The surface the binder covers is mostly helical, with loops at its edges and a short strand to one side. It belongs to a DUF5333 family protein from Roseobacteraceae, and the binder is a nanobody. The structures and the binding outcomes below are all computed; nobody has measured them in a laboratory.

Target sequence: MAQAKQDPMMGAAALSAAIHIARDCDGIGLVGGQSEADFLQSASKTLKRQGFRRQAVLKLVYYSKAGVLAKATDQLLAGVGASLADKRALCGHGRKVVGANDLVGQFLERN
Starting binder sequence: DVQLQASGGGSVQAGGSLRLSCVASQNISDFIYMGWYRQVPGSQRERVALIFGDSTSYAGSVEGRFTISRDNAKNSIYLQMNNLKPEDSAVYYCRAANLFQYWGQGTQVTVSS

Computed backbone of the complex, before any changes:
Amino acid sequence: MAQAKQDPMMGAAALSAAIHIARDCDGIGLVGGQSEADFLQSASKTLKRQGFRRQAVLKLVYYSKAGVLAKATDQLLAGVGASLADKRALCGHGRKVVGANDLVGQFLERN
Amino acid sequence: DVQLQASGGGSVQAGGSLRLSCVASQNISDFIYMGWYRQVPGSQRERVALIFGDSTSYAGSVEGRFTISRDNAKNSIYLQMNNLKPEDSAVYYCRAANLFQYWGQGTQVTVSS
Repeated sequence: MAQAKQDPMMGAAALSAAIHIARDCDGIGLVGGQSEADFLQSASKTLKRQGFRRQAVLKLVYYSKAGVLAKATDQLLAGVGASLADKRALCGHGRKVVGANDLVGQFLERN
Repeated sequence: DVQLQASGGGSVQAGGSLRLSCVASQNISDFIYMGWYRQVPGSQRERVALIFGDSTSYAGSVEGRFTISRDNAKNSIYLQMNNLKPEDSAVYYCRAANLFQYWGQGTQVTVSS
């Protein structure tokens, strides 16, 4: 199959969704057992190279309600019947994709 | 397009050592993380060791026995496996992720009692 063109905005949205799942959902953590702070530190170099400023990433993770990345995150989750505001649906999706070959699940593991 | 090539597997007696290598086709500083997973037939791949920036993380079953390391100049990561046990027998896979994920081909490790 031809490889789909990689979209950094969707990748960043998936990373944001994963951080929220790991934060809000029991039994699911970030891959490698990393703290959120260590994970974001490691991700920041990649995000910066893709054009995402640190302040925009922090706003997404901690104060997301506006902006293009926040909307992309909401759209990604909505496409799978989830949202950041509905923790039951968010964590249901997290359990479905944890550890899977998935844009969101790649950053998650059971703990 | 990112390619990962793992090598270094083989057969060894319990208590022995092996060193796995994984070479990436791009600058490995571009990844959020790299690491090693392993899989026995009929099971899901499980995390063995990961590198995130300057930090490392290990599965509890291998901590103290396995060491992951990185050589940016060679675009490589390594897994030094000491005091190997029969339960360490598996296919070992190299993995890397930026905003997308990549897997190498597996390399078989067989540990005899």

Residues are numbered sequentially along each chain, so the nanobody numbers follow no antibody scheme. On the target, Pro8, Gly11, Ala12, Leu47 and Phe107 offer a largely nonpolar patch, Val31 and Phe39 offer another, and Arg49, Gln50, Asn101, Gln106 and Glu109 add polar or charged groups. In the starting model, CDR1 lies near Thr46 and Arg49, CDR2 near Val31 and Phe39, and CDR3 runs from the Pro8 patch to Gln106. This is the first working design; each candidate is compared with the working design of its moment.

How does leucine 50 to histidine, in CDR2, change the predicted binding?

Prediction: the candidate is a poorer predicted binder, so the working design stays. Leu50 of the binder packs against the target's Val31. The new histidine cannot be placed with confidence, but a more polar ring probably suits that aliphatic neighbor less well.

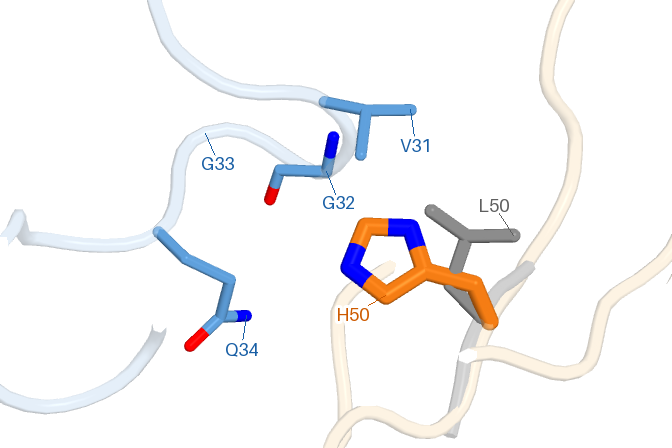
Leucine 50 to histidine, laid onto the earlier design's pose, near target Val31, Gly32, Gly33 and Gln34; old side chain gray, new one orange, target residues blue. Only one of the repeated predictions is pictured each time, with dashes for its possible hydrogen bonds; the text counts only contacts that most of the models share.

What follows from phenylalanine 31 to lysine, in CDR1?

Prediction: the candidate is predicted to bind much worse and is not kept. Phe31 makes only slight contact with the target's Thr46, and the lysine has no reliable placement. So small a contact does not explain so large a drop.

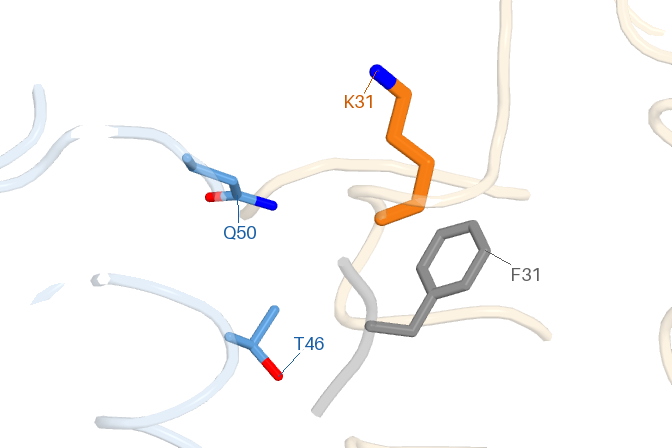
Phenylalanine 31 to lysine, with target Thr46 and Gln50.

What does glutamine 101 to arginine do in CDR3?

Prediction: it gives a poorer predicted binder, and the working design is unchanged. The binder's Gln101 bonds to the target's Asn101 and lies against Asn101 and Gln106, while its backbone also bonds to Gln106. Arginine bonds to the backbone of Asn101 and shifts toward Asp102 and Leu103, losing Gln106. Its greater bulk may be what pulls it away.

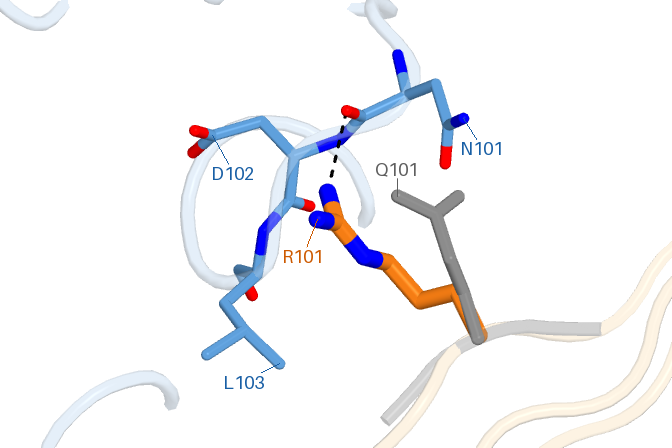
Glutamine 101 to arginine, with the old binder laid onto the new pose, near target Asn101, Asp102 and Leu103.

Consider leucine 99 to arginine, also in CDR3. How does it fare?

Prediction: much worse binding is predicted, and the mutation is dropped. Leu99 sits among the target's Pro8, Gly11, Ala12, Leu47 and Gln50, with a backbone hydrogen bond to Gln106. The arginine's position is uncertain, but a charge is probably a poor match for this mostly nonpolar pocket.

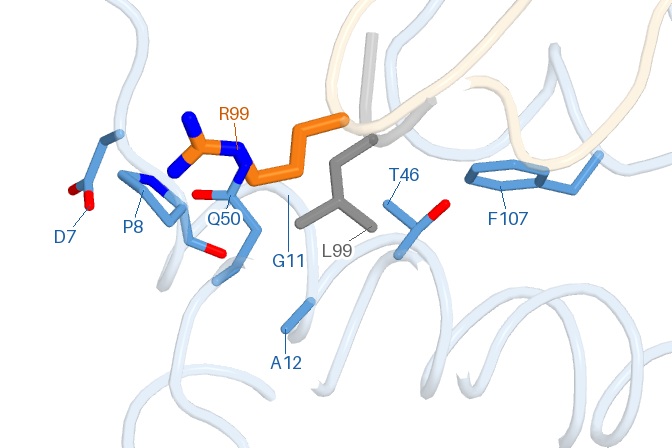
Leucine 99 to arginine, laid onto the earlier design's pose, near target Asp7, Pro8, Gly11, Ala12, Thr46, Gln50 and Phe107.

What if phenylalanine 31 becomes serine?

Prediction: this candidate is predicted to bind worse, so the working design stands. The slight contact moves from the target's Thr46 to Ser42. Elsewhere, Ser57 leaves Gly32 and Phe100 leaves Asp7, though Ile32 gains Leu15. Losing a large nonpolar side chain may matter, but the mixed contacts do not settle it.

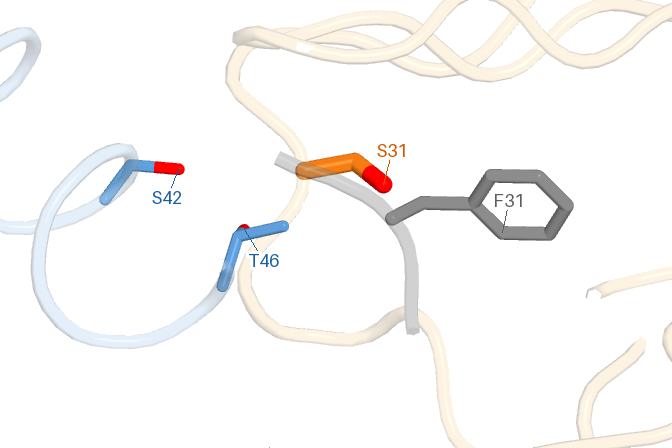
Phenylalanine 31 to serine, with target Ser42 and Thr46.

Three mutations arrive together: aspartate 30 to serine in CDR1, and alanine 97 to valine and asparagine 98 to aspartate in CDR3. What is their joint effect?

Prediction: the candidate is a better predicted binder and becomes the working design. Ser30 gives up Asp30's salt bridge with the target's Arg49 but keeps the backbone hydrogen bond to Thr46. Val97 now packs against Phe107, a plausible nonpolar match, and Asp98 against Thr46. Arg47 loses its salt bridge with Glu109. The three mutations cannot be credited separately.

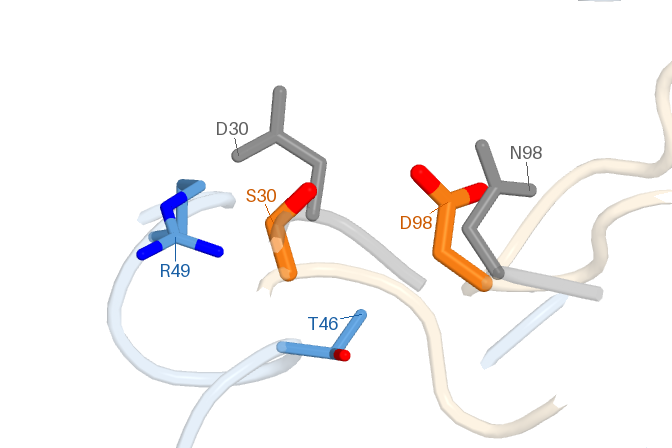
Aspartate 30 to serine and asparagine 98 to aspartate, with target Thr46 and Arg49.

What happens when serine 29 to isoleucine in CDR1 joins leucine 99 to phenylalanine and phenylalanine 100 to tryptophan in CDR3?

Prediction: binding is predicted to be much worse, and none of the three is carried forward. Phe99 keeps nearly all of Leu99's neighbors, and Trp100 trades the target's Lys5 and Pro8 for Gln6, Asp7 and Leu103. Ile29, like Ser29, only grazes Lys45. The contacts do not explain the drop, nor show which mutation is responsible.

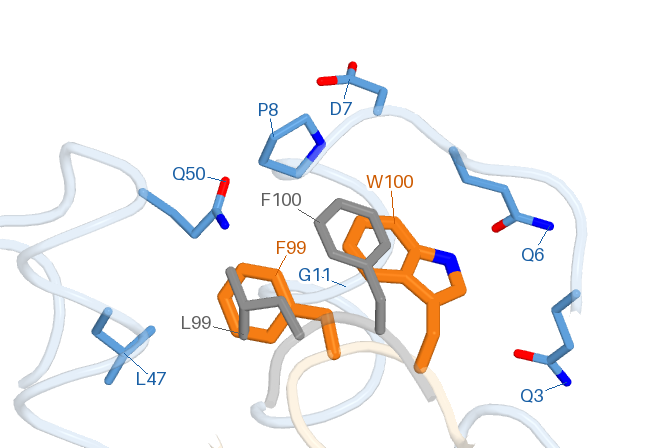
Leucine 99 to phenylalanine and phenylalanine 100 to tryptophan, with target Gln3, Gln6, Asp7, Pro8, Gly11, Leu47 and Gln50.

How does tyrosine 33 to threonine, in CDR1, affect the design?

Prediction: it is a much poorer predicted binder, and the tyrosine is retained. Tyr33 packs against the target's Val31, and its side chain bonds to the backbone of Gln106. Threonine has only a faint contact with Phe107. It is probably too small to replace the ring, even though Leu50 and Phe52 now meet Val31.

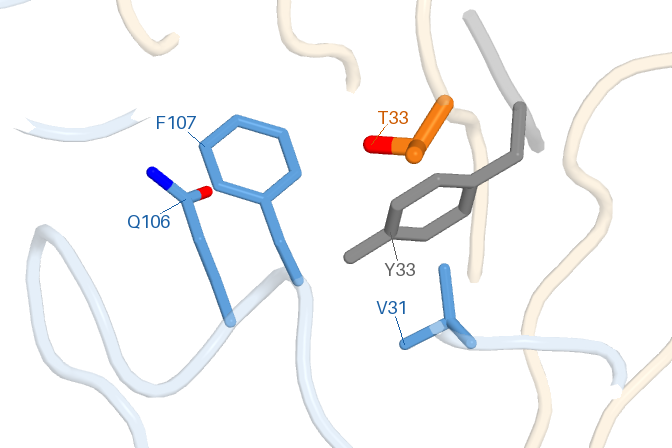
Tyrosine 33 to threonine, with target Val31, Gln106 and Phe107.

Now serine 29 to glycine, tyrosine 33 to phenylalanine and arginine 95 to glycine are combined. What is the outcome?

Prediction: the candidate is predicted to bind much worse, leaving the working design as it was. Phenylalanine lacks the hydroxyl of Tyr33, and glycine lacks the side chain with which Arg95 bonds to the target's Asn101 and Gln106. Those losses may both contribute, but none of the new residues is confidently placed and the effects cannot be separated.

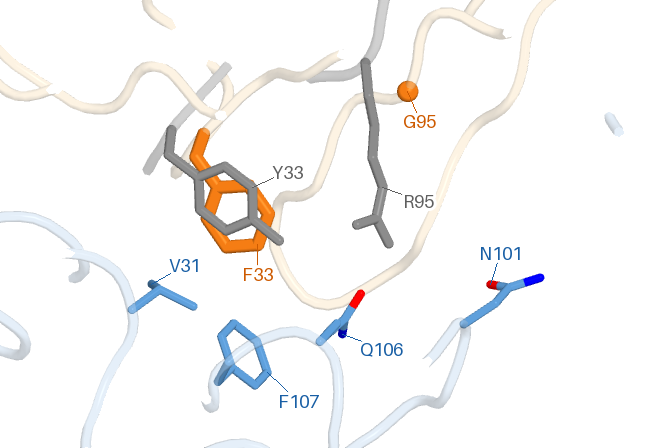
Tyrosine 33 to phenylalanine and arginine 95 to glycine, with target Val31, Asn101, Gln106 and Phe107.

Can tyrosine 33 to tryptophan serve at the same CDR1 position?

Prediction: no; much worse binding is predicted, and tyrosine stays. Tryptophan packs against the target's Gln106 but loses both Val31 and the hydrogen bond to Gln106's backbone. Arg47 regains its salt bridge with Glu109, without rescuing the candidate. An aromatic ring alone is probably not enough here.

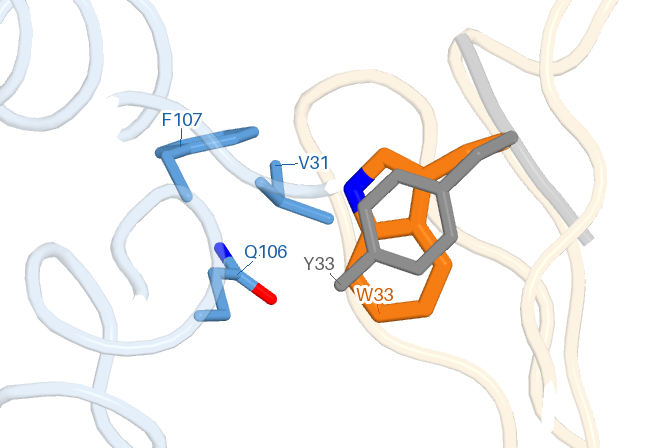
Tyrosine 33 to tryptophan, with target Val31, Gln106 and Phe107.

What does glutamine 101 to serine do?

Prediction: it yields a better predicted binder, which becomes the working design. Gln101 had bonded to the target's Asn101 backbone and to Gln106. Ser101 gives up Asn101 but bonds to Gln106 through both backbone and side chain. Val97 and the backbone of Leu99 also gain contact with Gln106. A small polar residue probably fits better here.

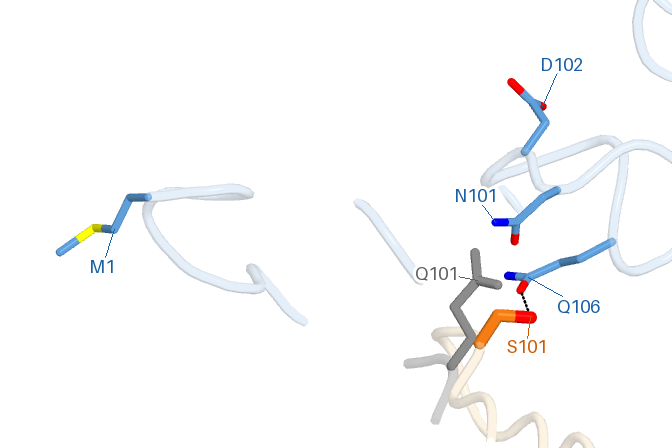
Glutamine 101 to serine, with target Met1, Asn101, Asp102 and Gln106.

Take tyrosine 33 to phenylalanine, glycine 53 to tyrosine in CDR2, and leucine 99 to arginine together. Where does this lead?

Prediction: to a much poorer predicted binder, so nothing is carried forward. None of the new side chains has a dependable position. Leucine 99 to arginine alone brought a similarly large drop in an earlier background, so its charge in the nonpolar pocket is a likely contributor; the other two remain unresolved.

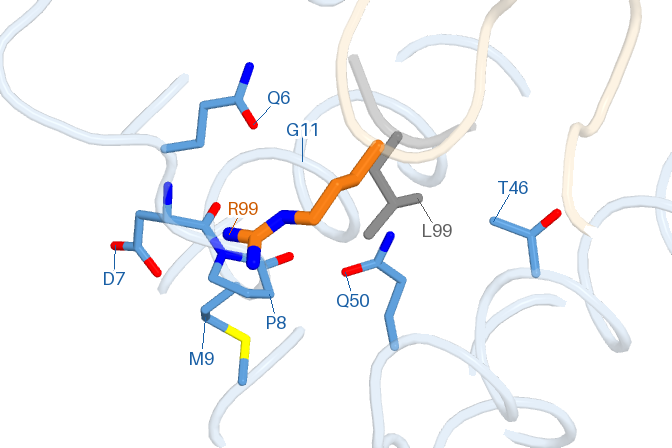
Leucine 99 to arginine, laid onto the earlier design's pose, near target Gln6, Asp7, Pro8, Met9, Gly11, Thr46 and Gln50.

What results from serine 30 to glycine, phenylalanine 52 to tyrosine and glycine 53 to isoleucine?

Prediction: the trio is predicted to bind much worse and is set aside. Gly30 loses the backbone hydrogen bond to the target's Thr46, Tyr52 keeps Gly32 but loses Gln34, and Ile53 finds no steady partner. Ser101 also loses its side-chain bond to Gln106. These losses fit the result without assigning blame.

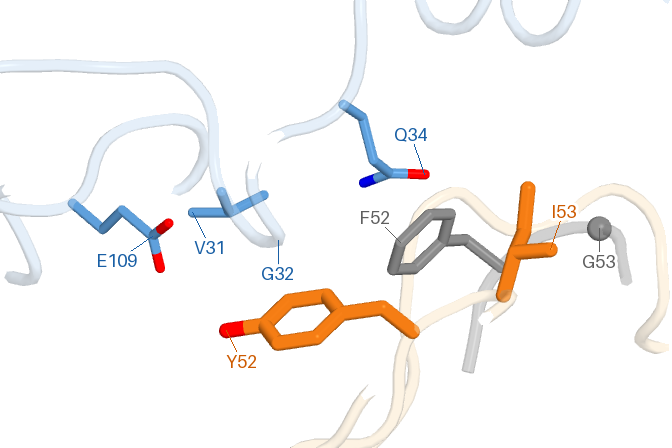
Phenylalanine 52 to tyrosine and glycine 53 to isoleucine, with target Val31, Gly32, Gln34 and Glu109.

And phenylalanine 52 to isoleucine, on its own?

Prediction: this candidate is predicted to bind better and is the new working design. Phe52 had packed against the target's Gly32 and Gln34; Ile52 keeps Gln34 and reaches Phe39, though Ile32 loses Phe39. A smaller nonpolar side chain may suit this spot.

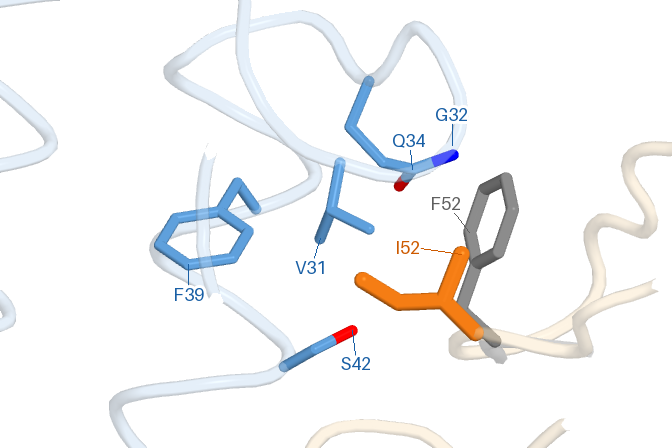
Phenylalanine 52 to isoleucine, with target Val31, Gly32, Gln34, Phe39 and Ser42.

How does serine 30 to arginine compare?

Prediction: binding is predicted to be about the same, and serine is kept. The backbone hydrogen bond to the target's Thr46 survives, and the new side chain packs against Arg49. Two like charges side by side may cancel the value of that added contact.

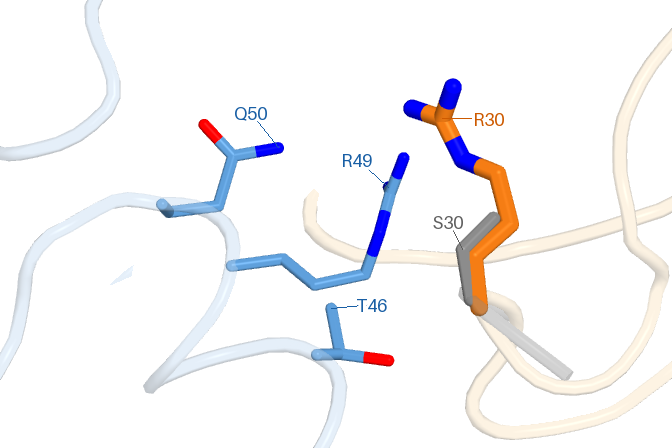
Serine 30 to arginine, with target Thr46, Arg49 and Gln50.

What does phenylalanine 31 to histidine do?

Prediction: the candidate is a much poorer predicted binder, and phenylalanine remains. Histidine keeps the same slight contact with the target's Thr46, and Ile32 even gains Phe39. The contacts offer no explanation for the loss.

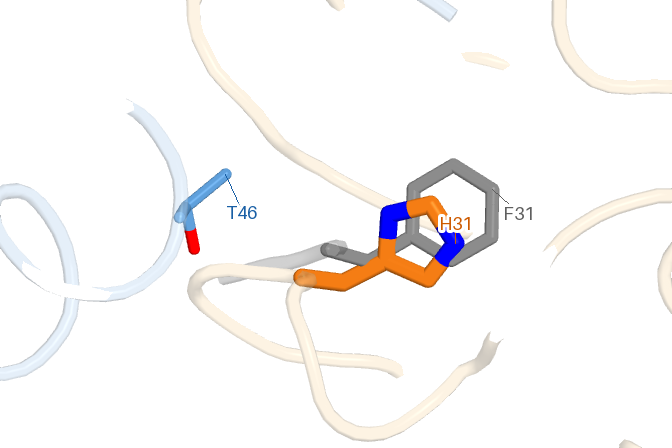
Phenylalanine 31 to histidine, with target Thr46.

How does leucine 99 to histidine turn out?

Prediction: it is predicted to bind much worse, so leucine is kept. The histidine has no trustworthy position among the target's Pro8, Gly11, Ala12, Leu47 and Gln50. As with arginine, added polarity is a likely mismatch.

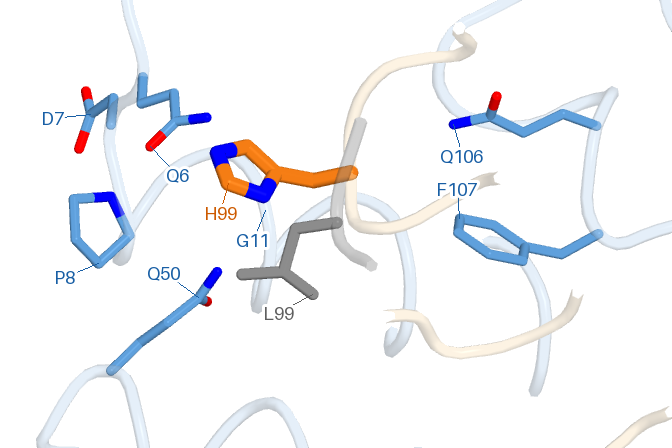
Leucine 99 to histidine, with target Gln6, Asp7, Pro8, Gly11, Gln50, Gln106 and Phe107.

The overall best is the working design carrying serine 30, isoleucine 52, valine 97, aspartate 98 and serine 101. It is a much better predicted binder than the start.

Final binder sequence: DVQLQASGGGSVQAGGSLRLSCVASQNISSFIYMGWYRQVPGSQRERVALIIGDSTSYAGSVEGRFTISRDNAKNSIYLQMNNLKPEDSAVYYCRAVDLFSYWGQGTQVTVSS

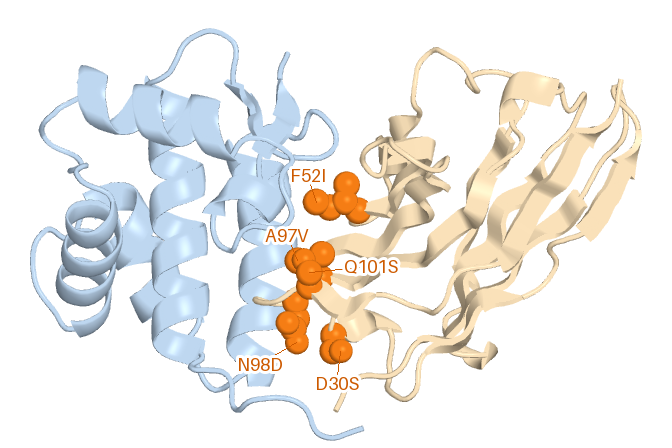
The whole final complex, target pale blue and binder pale orange, with side chains that differ from the start as orange spheres.

What does this target want from a binder? The predictions favor a nonpolar leucine at binder position 99, facing Pro8, Gly11, Ala12 and Leu47; arginine and histidine both fare badly there, while phenylalanine was tried only in company. Position 33 favors tyrosine, which pairs a ring against Val31 with a hydrogen bond to Gln106's backbone. Threonine and tryptophan each fall short, and phenylalanine was never isolated. At 101, small and polar serine beats glutamine, and bulky arginine does worse. At 52, isoleucine beats phenylalanine, and at 50 leucine beats histidine, so CDR2 seems to want nonpolar side chains near Val31 and Phe39. Position 31 favors phenylalanine over lysine, serine and histidine, for reasons its slight contact leaves open. Position 30 tolerates serine or arginine about equally. Valine 97 and aspartate 98 came in with serine 30, so their separate worth is unknown. Above all, avoid placing charge or extra polarity in the pocket around Leu99, or giving up Tyr33's paired contacts.